# Designing a minibinder around a tryptophan in an M15B peptidase domain

A tryptophan on a helix marks this site, with the target's N-terminal segment close by. The target is a peptidase M15B domain-containing protein from Actinomadura, possibly just one domain of it. All structures and binding outcomes here are computed predictions, not measurements.

Target sequence: MRLRHHLAEDVLRGSGIRWRSTGRCSDRTITSCTSFENVRWGTIKGLVGFAESSGCEITVTGGTERGHASGPFSHWKGYKLDISPSACVDRAIKRYPSAGVRSDGARLYRSPDGTLFAREKDHWDITFR

Starting binder, 84 residues: FDKAFKALENAHKGLAKEKVGSNLTLLELLKLFSQAEEAAREEAKEEGIEGDEDELEKKENKFFKKLVEAAGVPIEDVKKYFVQ

Predicted structure:
Amino acid sequence: MRLRHHLAEDVLRGSGIRWRSTGRCSDRTITSCTSFENVRWGTIKGLVGFAESSGCEITVTGGTERGHASGPFSHWKGYKLDISPSACVDRAIKRYPSAGVRSDGARLYRSPDGTLFAREKDHWDITFR
Amino acid sequence: FDKAFKALENAHKGLAKEKVGSNLTLLELLKLFSQAEEAAREEAKEEGIEGDEDELEKKENKFFKKLVEAAGVPIEDVKKYFVQ
């Protein structure tokens, strides 16, 4: 079962998590939007858990919208969220064990529950399993 | 305990007050979904198909429907929150 955008947004907002869209929209068919339509509950629950344990201010910049890589645990399939980097977020994630470096140079970190954090140019790409 | 639900319960009292049908709050609905996820994982593990995401999702939906109906809420009343 996948969440409607508005339920996922309400959960994130109630937990103090903000989101932004370059296109100021939430239509998942539009690349410049930020959408939570079709996101897994486990993905939203995982981000809420990270926000709580880290104590960091979190801004989501990518969800289930088009424009991301395809694959089995993709943004489109509701497994990934992108968040803005910050001193707080960077420090919290780097406390997790390194999981190596991806072929494109992104440094990887993995939490004890299996969540994978990839440091990309302008964001953290987070995969919730 | 599930730390994410404790955080939501403390910070987002609207989820605890919004009703889904006559018998269930939205927070309770999300707790049922987490229960369905866990039950689906346990069943998939016993069957040796934990890595089959399509089968896992089918099991999640099966358990979720049963839990919602056992709570006295027709599944039709929850569809506005979920993508089919």
């Amino acid at each position: 079962m996948r969440l409607r955008h508005h339920l996922a947004e309400d959960v994130l907002r109630g937990s103090g998590i903000r989101w932004r869209s370059t296109g100021r929209c939430s239509d998942r068919t539009i690349t410049s939007c930020t959408s939570f339509e079709n996101v897994r509950w486990g993905t939203i629950k995982g981000l809420v858990g990270f926000a709580e344990s880290s104590g960091c201010e979190i801004t989501v910049t990518g969800g289930t919208e088009r424009g991301h890589a395809s694959g089995p645990f993709s943004h489109w399939k509701g497994y990934k969220l992108d968040i803005s980097p910050s001193a707080c977020v960077d420090r919290a994630i780097k406390r997790y064990p390194s999981a190596g470096v991806r072929s494109d140079g992104a440094r990887l970190y993995r939490s004890p529950d299996g969540t994978l954090f990839a440091r990309e140019k302008d964001h953290w790409d987070i995969t919730f399993r | 305990f599930d730390k994410a639900f404790k955080a939501l319960e403390n910070a987002h009292k609207g989820l605890a007050k919004e009703k889904v049908g006559s018998n269930l709050t939205l927070l309770e609905l999300l707790k049922l979904f987490s229960q369905a996820e866990e039950a689906a994982r346990e069943e998939a593990k016993e069957e040796g198909i934990e890595g089959d995401e399509d089968e896992l999702e089918k099991k999640e939906n099966k358990f979720f429907k049963k839990l919602v109906e056992a709570a006295g809420v027709p599944i039709e009343d929850v569809k506005k929150y979920f993508v089919q």

Each variant is made from the incumbent, the best design so far, and compared with it. Edits always refer to binder residues.

## The target's helical face

What does H12R/E37I do to the starting design? It gives a predicted gain and becomes the incumbent. In a binder loop, H12 hydrogen-bonded to the backbone of target D10, whereas R12 forms a salt bridge with that aspartate. In helix 2, I37 gives up the glutamate's salt bridge to target K45 and hydrogen bond to the G42 backbone, and only grazes target W41. Either edit could be responsible.

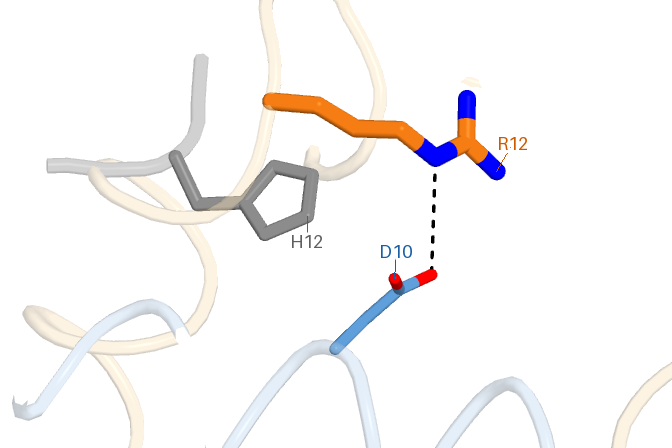
H12R beside target D10, with the old side chain gray, the new one orange and the target blue. Each close-up shows one of several predicted models, with close polar atoms joined by dashes; the description keeps to bonds found in a majority of the models.

How does A11L/F33Y compare? It ranks far worse. Loop residue 11 shifts from target D10 to G14 and S15. In helix 2, Y33 keeps the phenylalanine's contacts with target M1 and W41 and adds a hydrogen bond to the M1 backbone. The extra bulk may fit poorly, since binder A4 and A7 lose target W41 and V11, respectively.

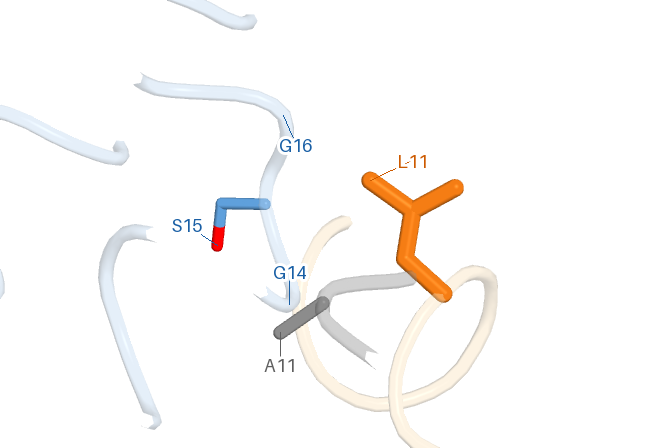
A11L near target G14, S15 and G16.

What follows from R12K/Q84I? A large predicted loss. The shorter lysine loses the salt bridge to target D10 and finds no lasting partner, while terminal I84 rests against target M1, which glutamine only brushed. Arginine's reach may matter, though its effect is not isolated.

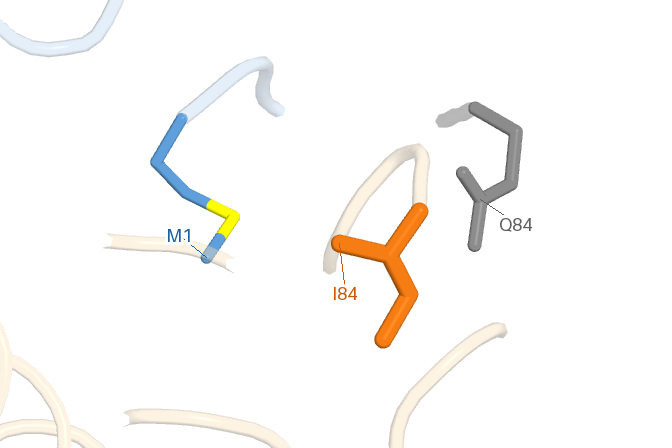
Q84I beside target M1.

And L15N/Q84I? The predicted effect is strongly negative. Loop residue L15 lay against target D10, but the polar asparagine makes no consistent contact. I84 again meets target M1, while binder L30 and S34 lose target W41. Both variants carrying I84 fare badly, but each has another edit that could explain it.

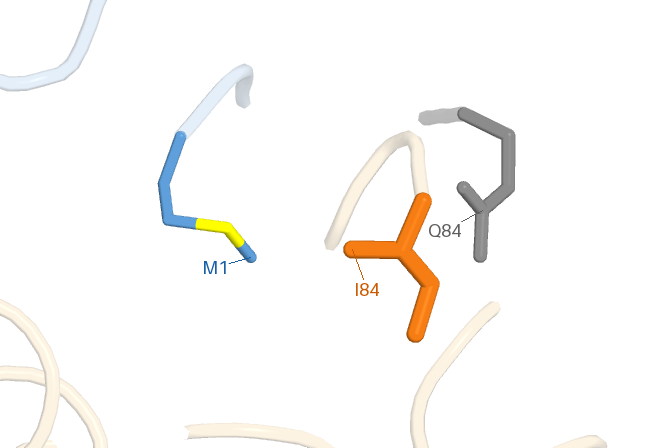
Q84I and target M1 in the L15N/Q84I variant.

## The N-terminal segment and its surroundings

What does F82I do alone? It is predicted to destabilize the complex. In the binder's tail, F82 covered target M1 and L3. The smaller isoleucine keeps M1 and gains a backbone hydrogen bond to target R4, but leaves L3. Binder N61 also loses its hydrogen bond to the target M1 backbone, so the cost may extend beyond the edited position.

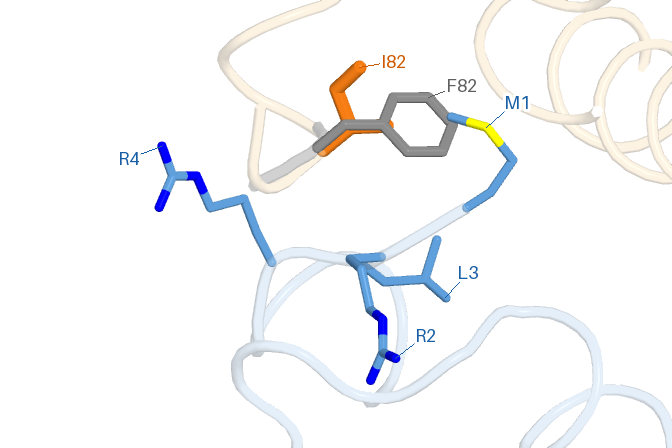
F82I alongside target M1, R2, L3 and R4.

How does L8R/S34K fare? It ranks far worse, and its placement on the target is too uncertain to read new contacts. L8 in helix 1 lightly touched target L7 and V11, and S34 in helix 2 hydrogen-bonded to target W41. Long, charged side chains are plausibly hard to accommodate on this hydrophobic patch.

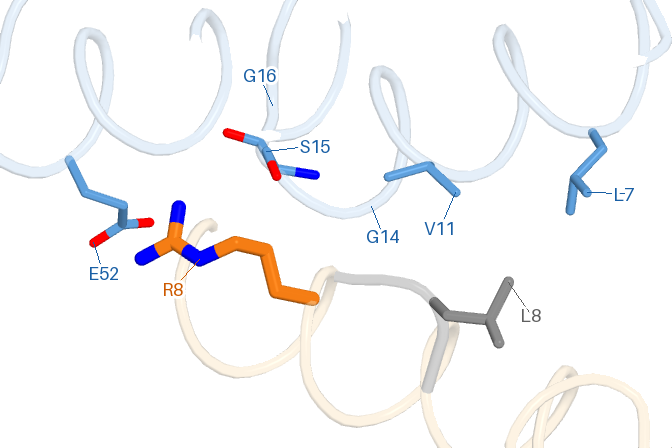
L8R laid onto the earlier design's pose, near target L7, V11, G14, S15, G16 and E52.

What about G51S/F82S? This variant is predicted to bind much more weakly, with no reliable binding geometry. Binder G51 only skimmed target R129, whereas F82 lay over target M1 and L3. Serine may supply too little hydrophobic surface at 82, or replacing the glycine may strain its loop.

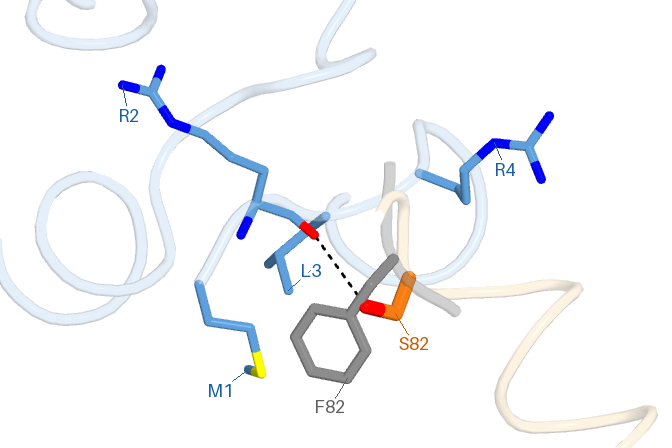
F82S with target M1, R2, L3 and R4.

Where does R41K/F82I rank? Worse than the incumbent. R41 in binder helix 2 sat near the like-charged target R40, and the lysine has no persistent contact. I82 only brushes target residues 1 to 4, and binder N61 again loses its hydrogen bond to target M1. The outcome resembles that of F82I alone.

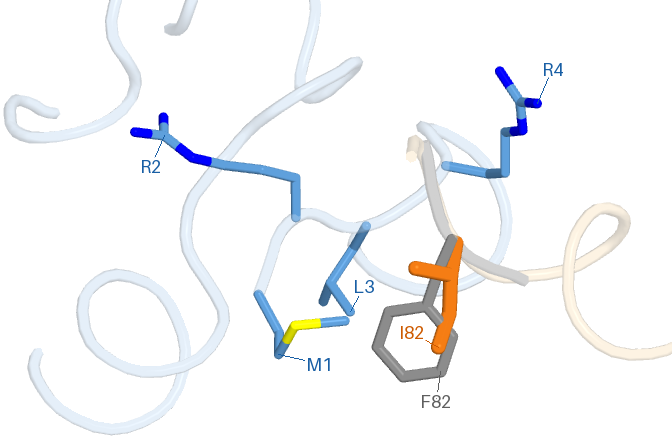
F82I and target M1 through R4 in the R41K/F82I variant.

What happens with N61L/F82I? It is predicted to bind more tightly, and both edits enter the incumbent. In helix 3, L61 trades the hydrogen bond to the target M1 backbone for a light touch on that residue. I82 contacts target M1 and makes the backbone hydrogen bond to R4.

Since F82I alone was a predicted loss, N61L makes the difference in this background. Perhaps leucine suits the methionine's surroundings better than an asparagine that, in the presence of I82, has lost its partner. N61L is not tested alone.

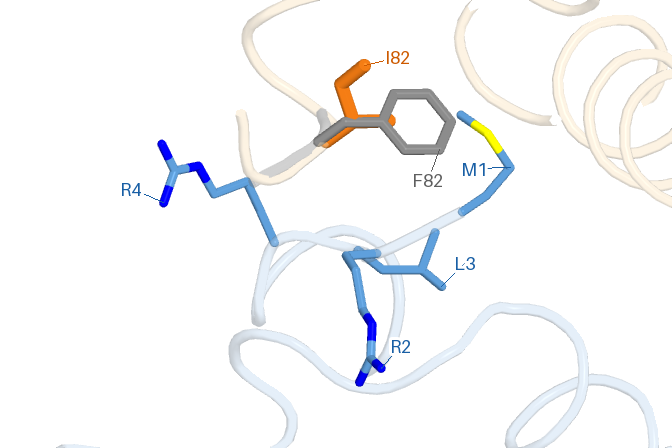
F82I and target M1 through R4 in the N61L/F82I variant.

## The rim of the site

What is the effect of A7R/E60Y? The predicted effect is neutral, so the incumbent stays. A7 in helix 1 touched target E52. Arginine forms a salt bridge with it, lies along target V48 and hydrogen-bonds to the backbones of S15 and A51. In helix 3, however, Y60 loses the glutamate's hydrogen bond to the target M1 backbone, and binder I37 parts from target M1 and W41. These changes may cancel.

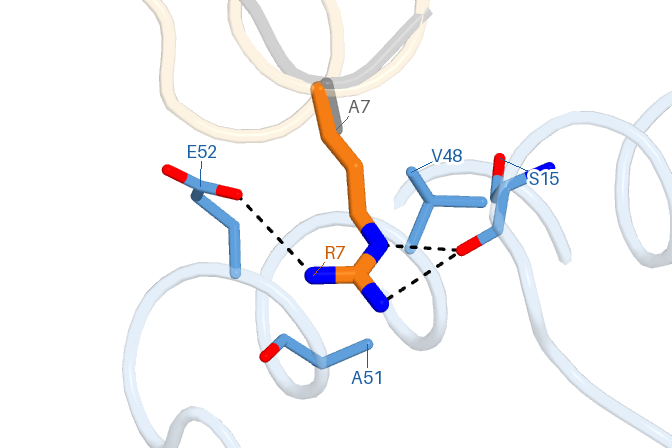
A7R among target S15, V48, A51 and E52.

What does K13G do? It is predicted to stabilize the complex and joins the incumbent. Neither lysine nor glycine at this loop position holds a contact with the target, although nearby binder L15 gains one with target D10. Glycine allows backbone angles that other residues disfavor, so it may help the loop settle, but the contacts alone do not establish this.

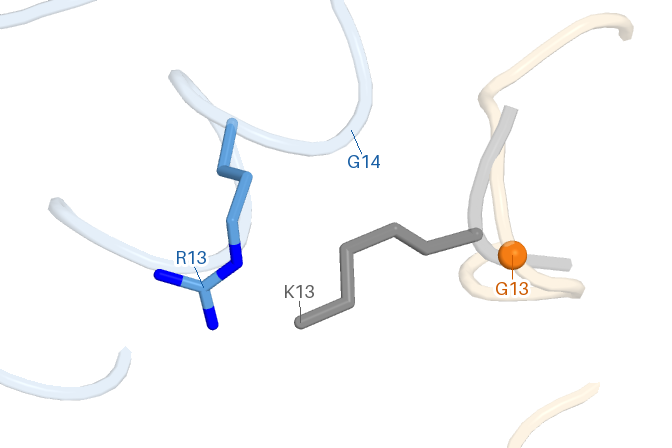
K13G near target R13 and G14.

How does E57V/V83R perform? It brings a large predicted loss. Valine in helix 3 removes E57's salt bridge to target R2. In the tail, R83 keeps the backbone pairing with R2 and forms a salt bridge with target E37, but also puts positive charge beside target R4. Lost attraction and new repulsion may both contribute.

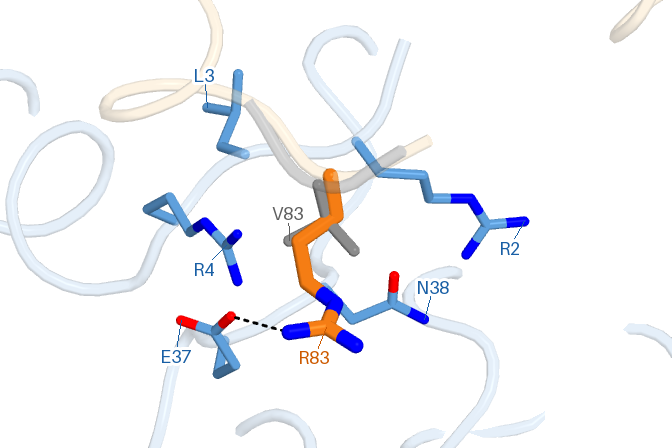
V83R among target R2, L3, R4, E37 and N38.

And K6P/E60K? This variant ranks far worse. K6 only grazed target E52, and proline, which has no stable contact, is liable to distort helix 1. Binder D2 and L8 lose target K45 and W41, respectively. K60 also gives up the hydrogen bond to the target M1 backbone, but the earlier E60Y variant lost that bond and ranked level, so its loss may not be the whole explanation.

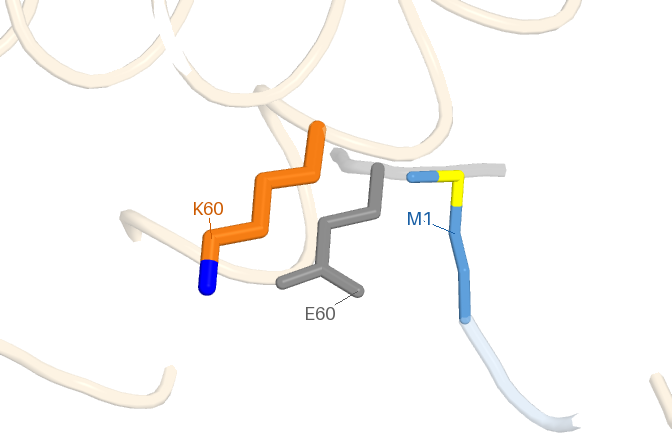
E60K beside target M1.

What comes of R41E? No clear predicted change, and it is not kept. The edit removes a positive charge from beside target R40, but the glutamate gains no regular partner. That apparent repulsion probably costs little.

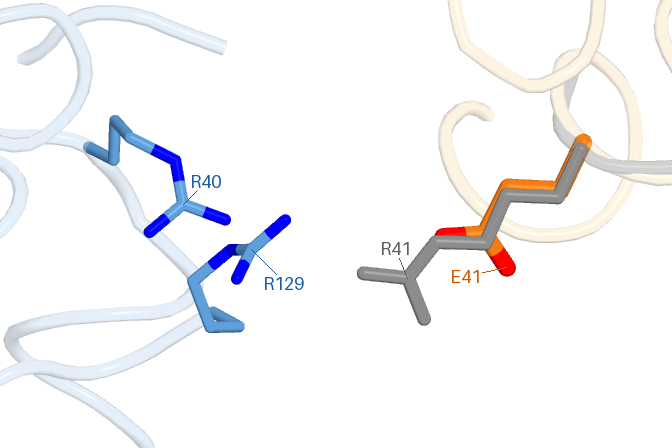
R41E near target R40 and R129.

How does A7V/E53W rank? Far worse. V7 keeps target E52 and adds S15 and V48, though valine favors helices less than alanine does. In helix 3, W53 still meets target F73 but loses the glutamate's hydrogen bond to target Y79. Either a weakened helix or the lost bond could outweigh the added contact.

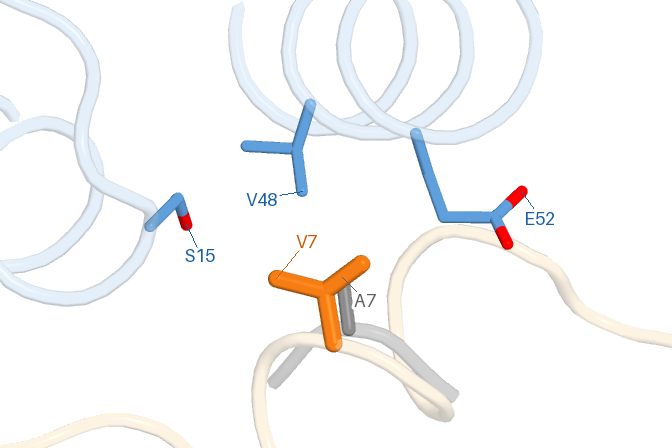
A7V against target S15, V48 and E52.

## The hydrophobic patches

What does A4V/F64E do? It is predicted to destabilize the complex greatly. V4 in helix 1 adds target W41 to the alanine's contacts with K45 and V48, while binder F5 loses K45. In helix 3, E64 still touches target M1 and hydrogen-bonds to its backbone, but a carboxylate probably covers methionine less well than an aromatic ring.

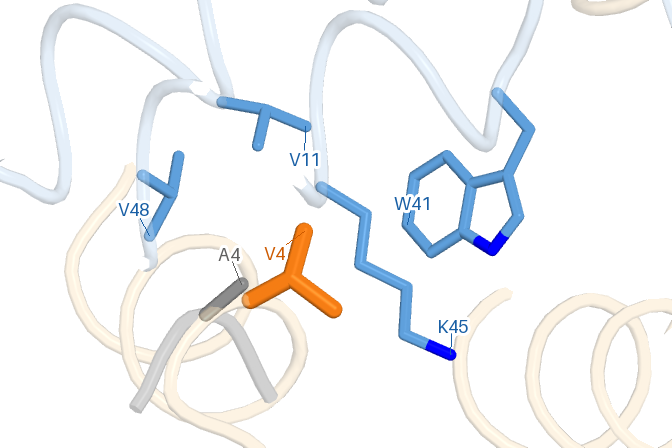
A4V near target V11, W41, K45 and V48.

What about L15Y? The predicted effect is negative. Leucine lay against target D10, whereas tyrosine meets V11 instead. Binder A11 and R12 both lose target G14, including R12's backbone hydrogen bond. With only this edit present, the larger ring seems to displace the loop.

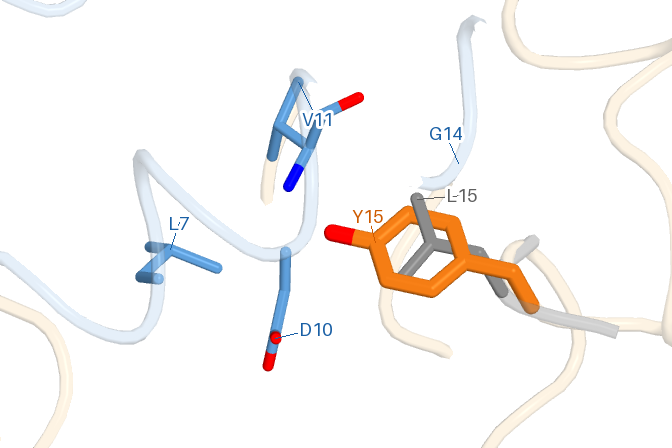
L15Y with target L7, D10, V11 and G14.

How does L30I/L61Y fare? It is predicted to bind far more weakly. In helix 2, isoleucine keeps target W41 but exchanges V11 for L7. Y61 loses even the leucine's light contact with target M1, and binder D2 and F5 lose target K45. Altered branching at 30 or added bulk at 61 may shift the helices.

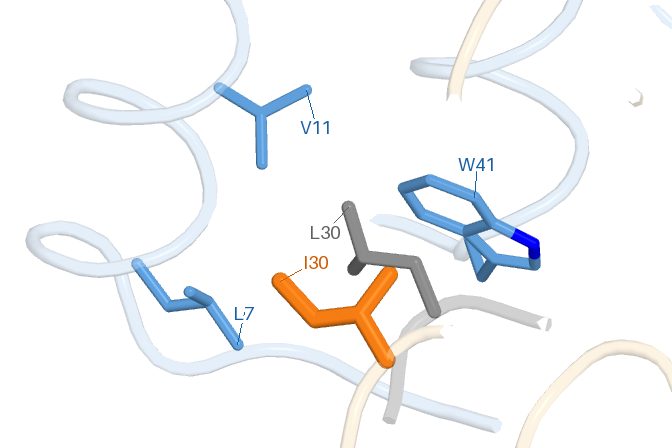
L30I beside target L7, V11 and W41.

What results from L8M/I82P? A large predicted loss. M8 touches target W41 and V48 just as leucine did. P82 keeps target M1 but loses the backbone hydrogen bond to R4, consistent with proline's lack of an amide hydrogen. That makes proline a plausible cause, although binder A11 and R12 also lose target G14.

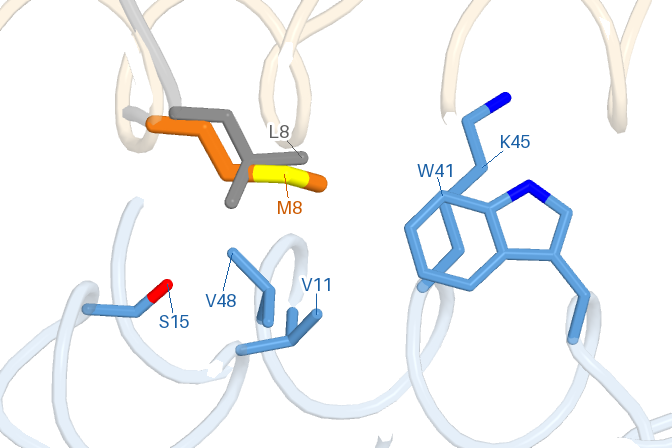
L8M among target V11, S15, W41, K45 and V48.

## What the target wants from a binder

The best design carries H12R/K13G/E37I/N61L/F82I. It ranks far better than the start, and its interface is predicted with confidence.

Final binder: FDKAFKALENARGGLAKEKVGSNLTLLELLKLFSQAIEAAREEAKEEGIEGDEDELEKKELKFFKKLVEAAGVPIEDVKKYIVQ

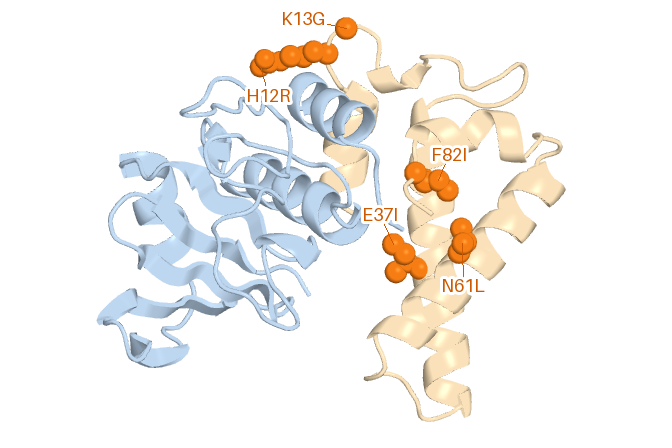
The final complex, with the target pale blue, the binder pale orange and side chains that differ from the start as orange spheres.

The predictions favor hydrophobic cover for target W41 and M1. Binder F5, L8 and L30 surround W41, with S34 supplying a hydrogen bond. F33 and I37 span both residues, and F64 and I82 lie against M1. Isoleucine at 82 is favored only together with leucine at 61.

Backbone and polar contacts frame this core. Binder Y81, I82 and V83 make backbone hydrogen bonds along target R4 and R2. Acidic binder residues D2, E53, E57 and E60 meet target K45, Y79, R2 and the M1 backbone, respectively. Near target D10 and G14, the predictions favor a binder loop with R12, G13 and L15. In the final model, R12 holds G14 through its backbone, and its earlier salt bridge is absent.

The predictions disfavor tyrosine at binder position 15. More tentatively, because those edits came in pairs, they argue against charges at 8, 34 or 64, proline at 6 or 82, valine in place of A4 or A7, and a positive side chain beside target R4. An added contact is no guarantee of a predicted gain, so each edit should also be judged by what its neighbors lose.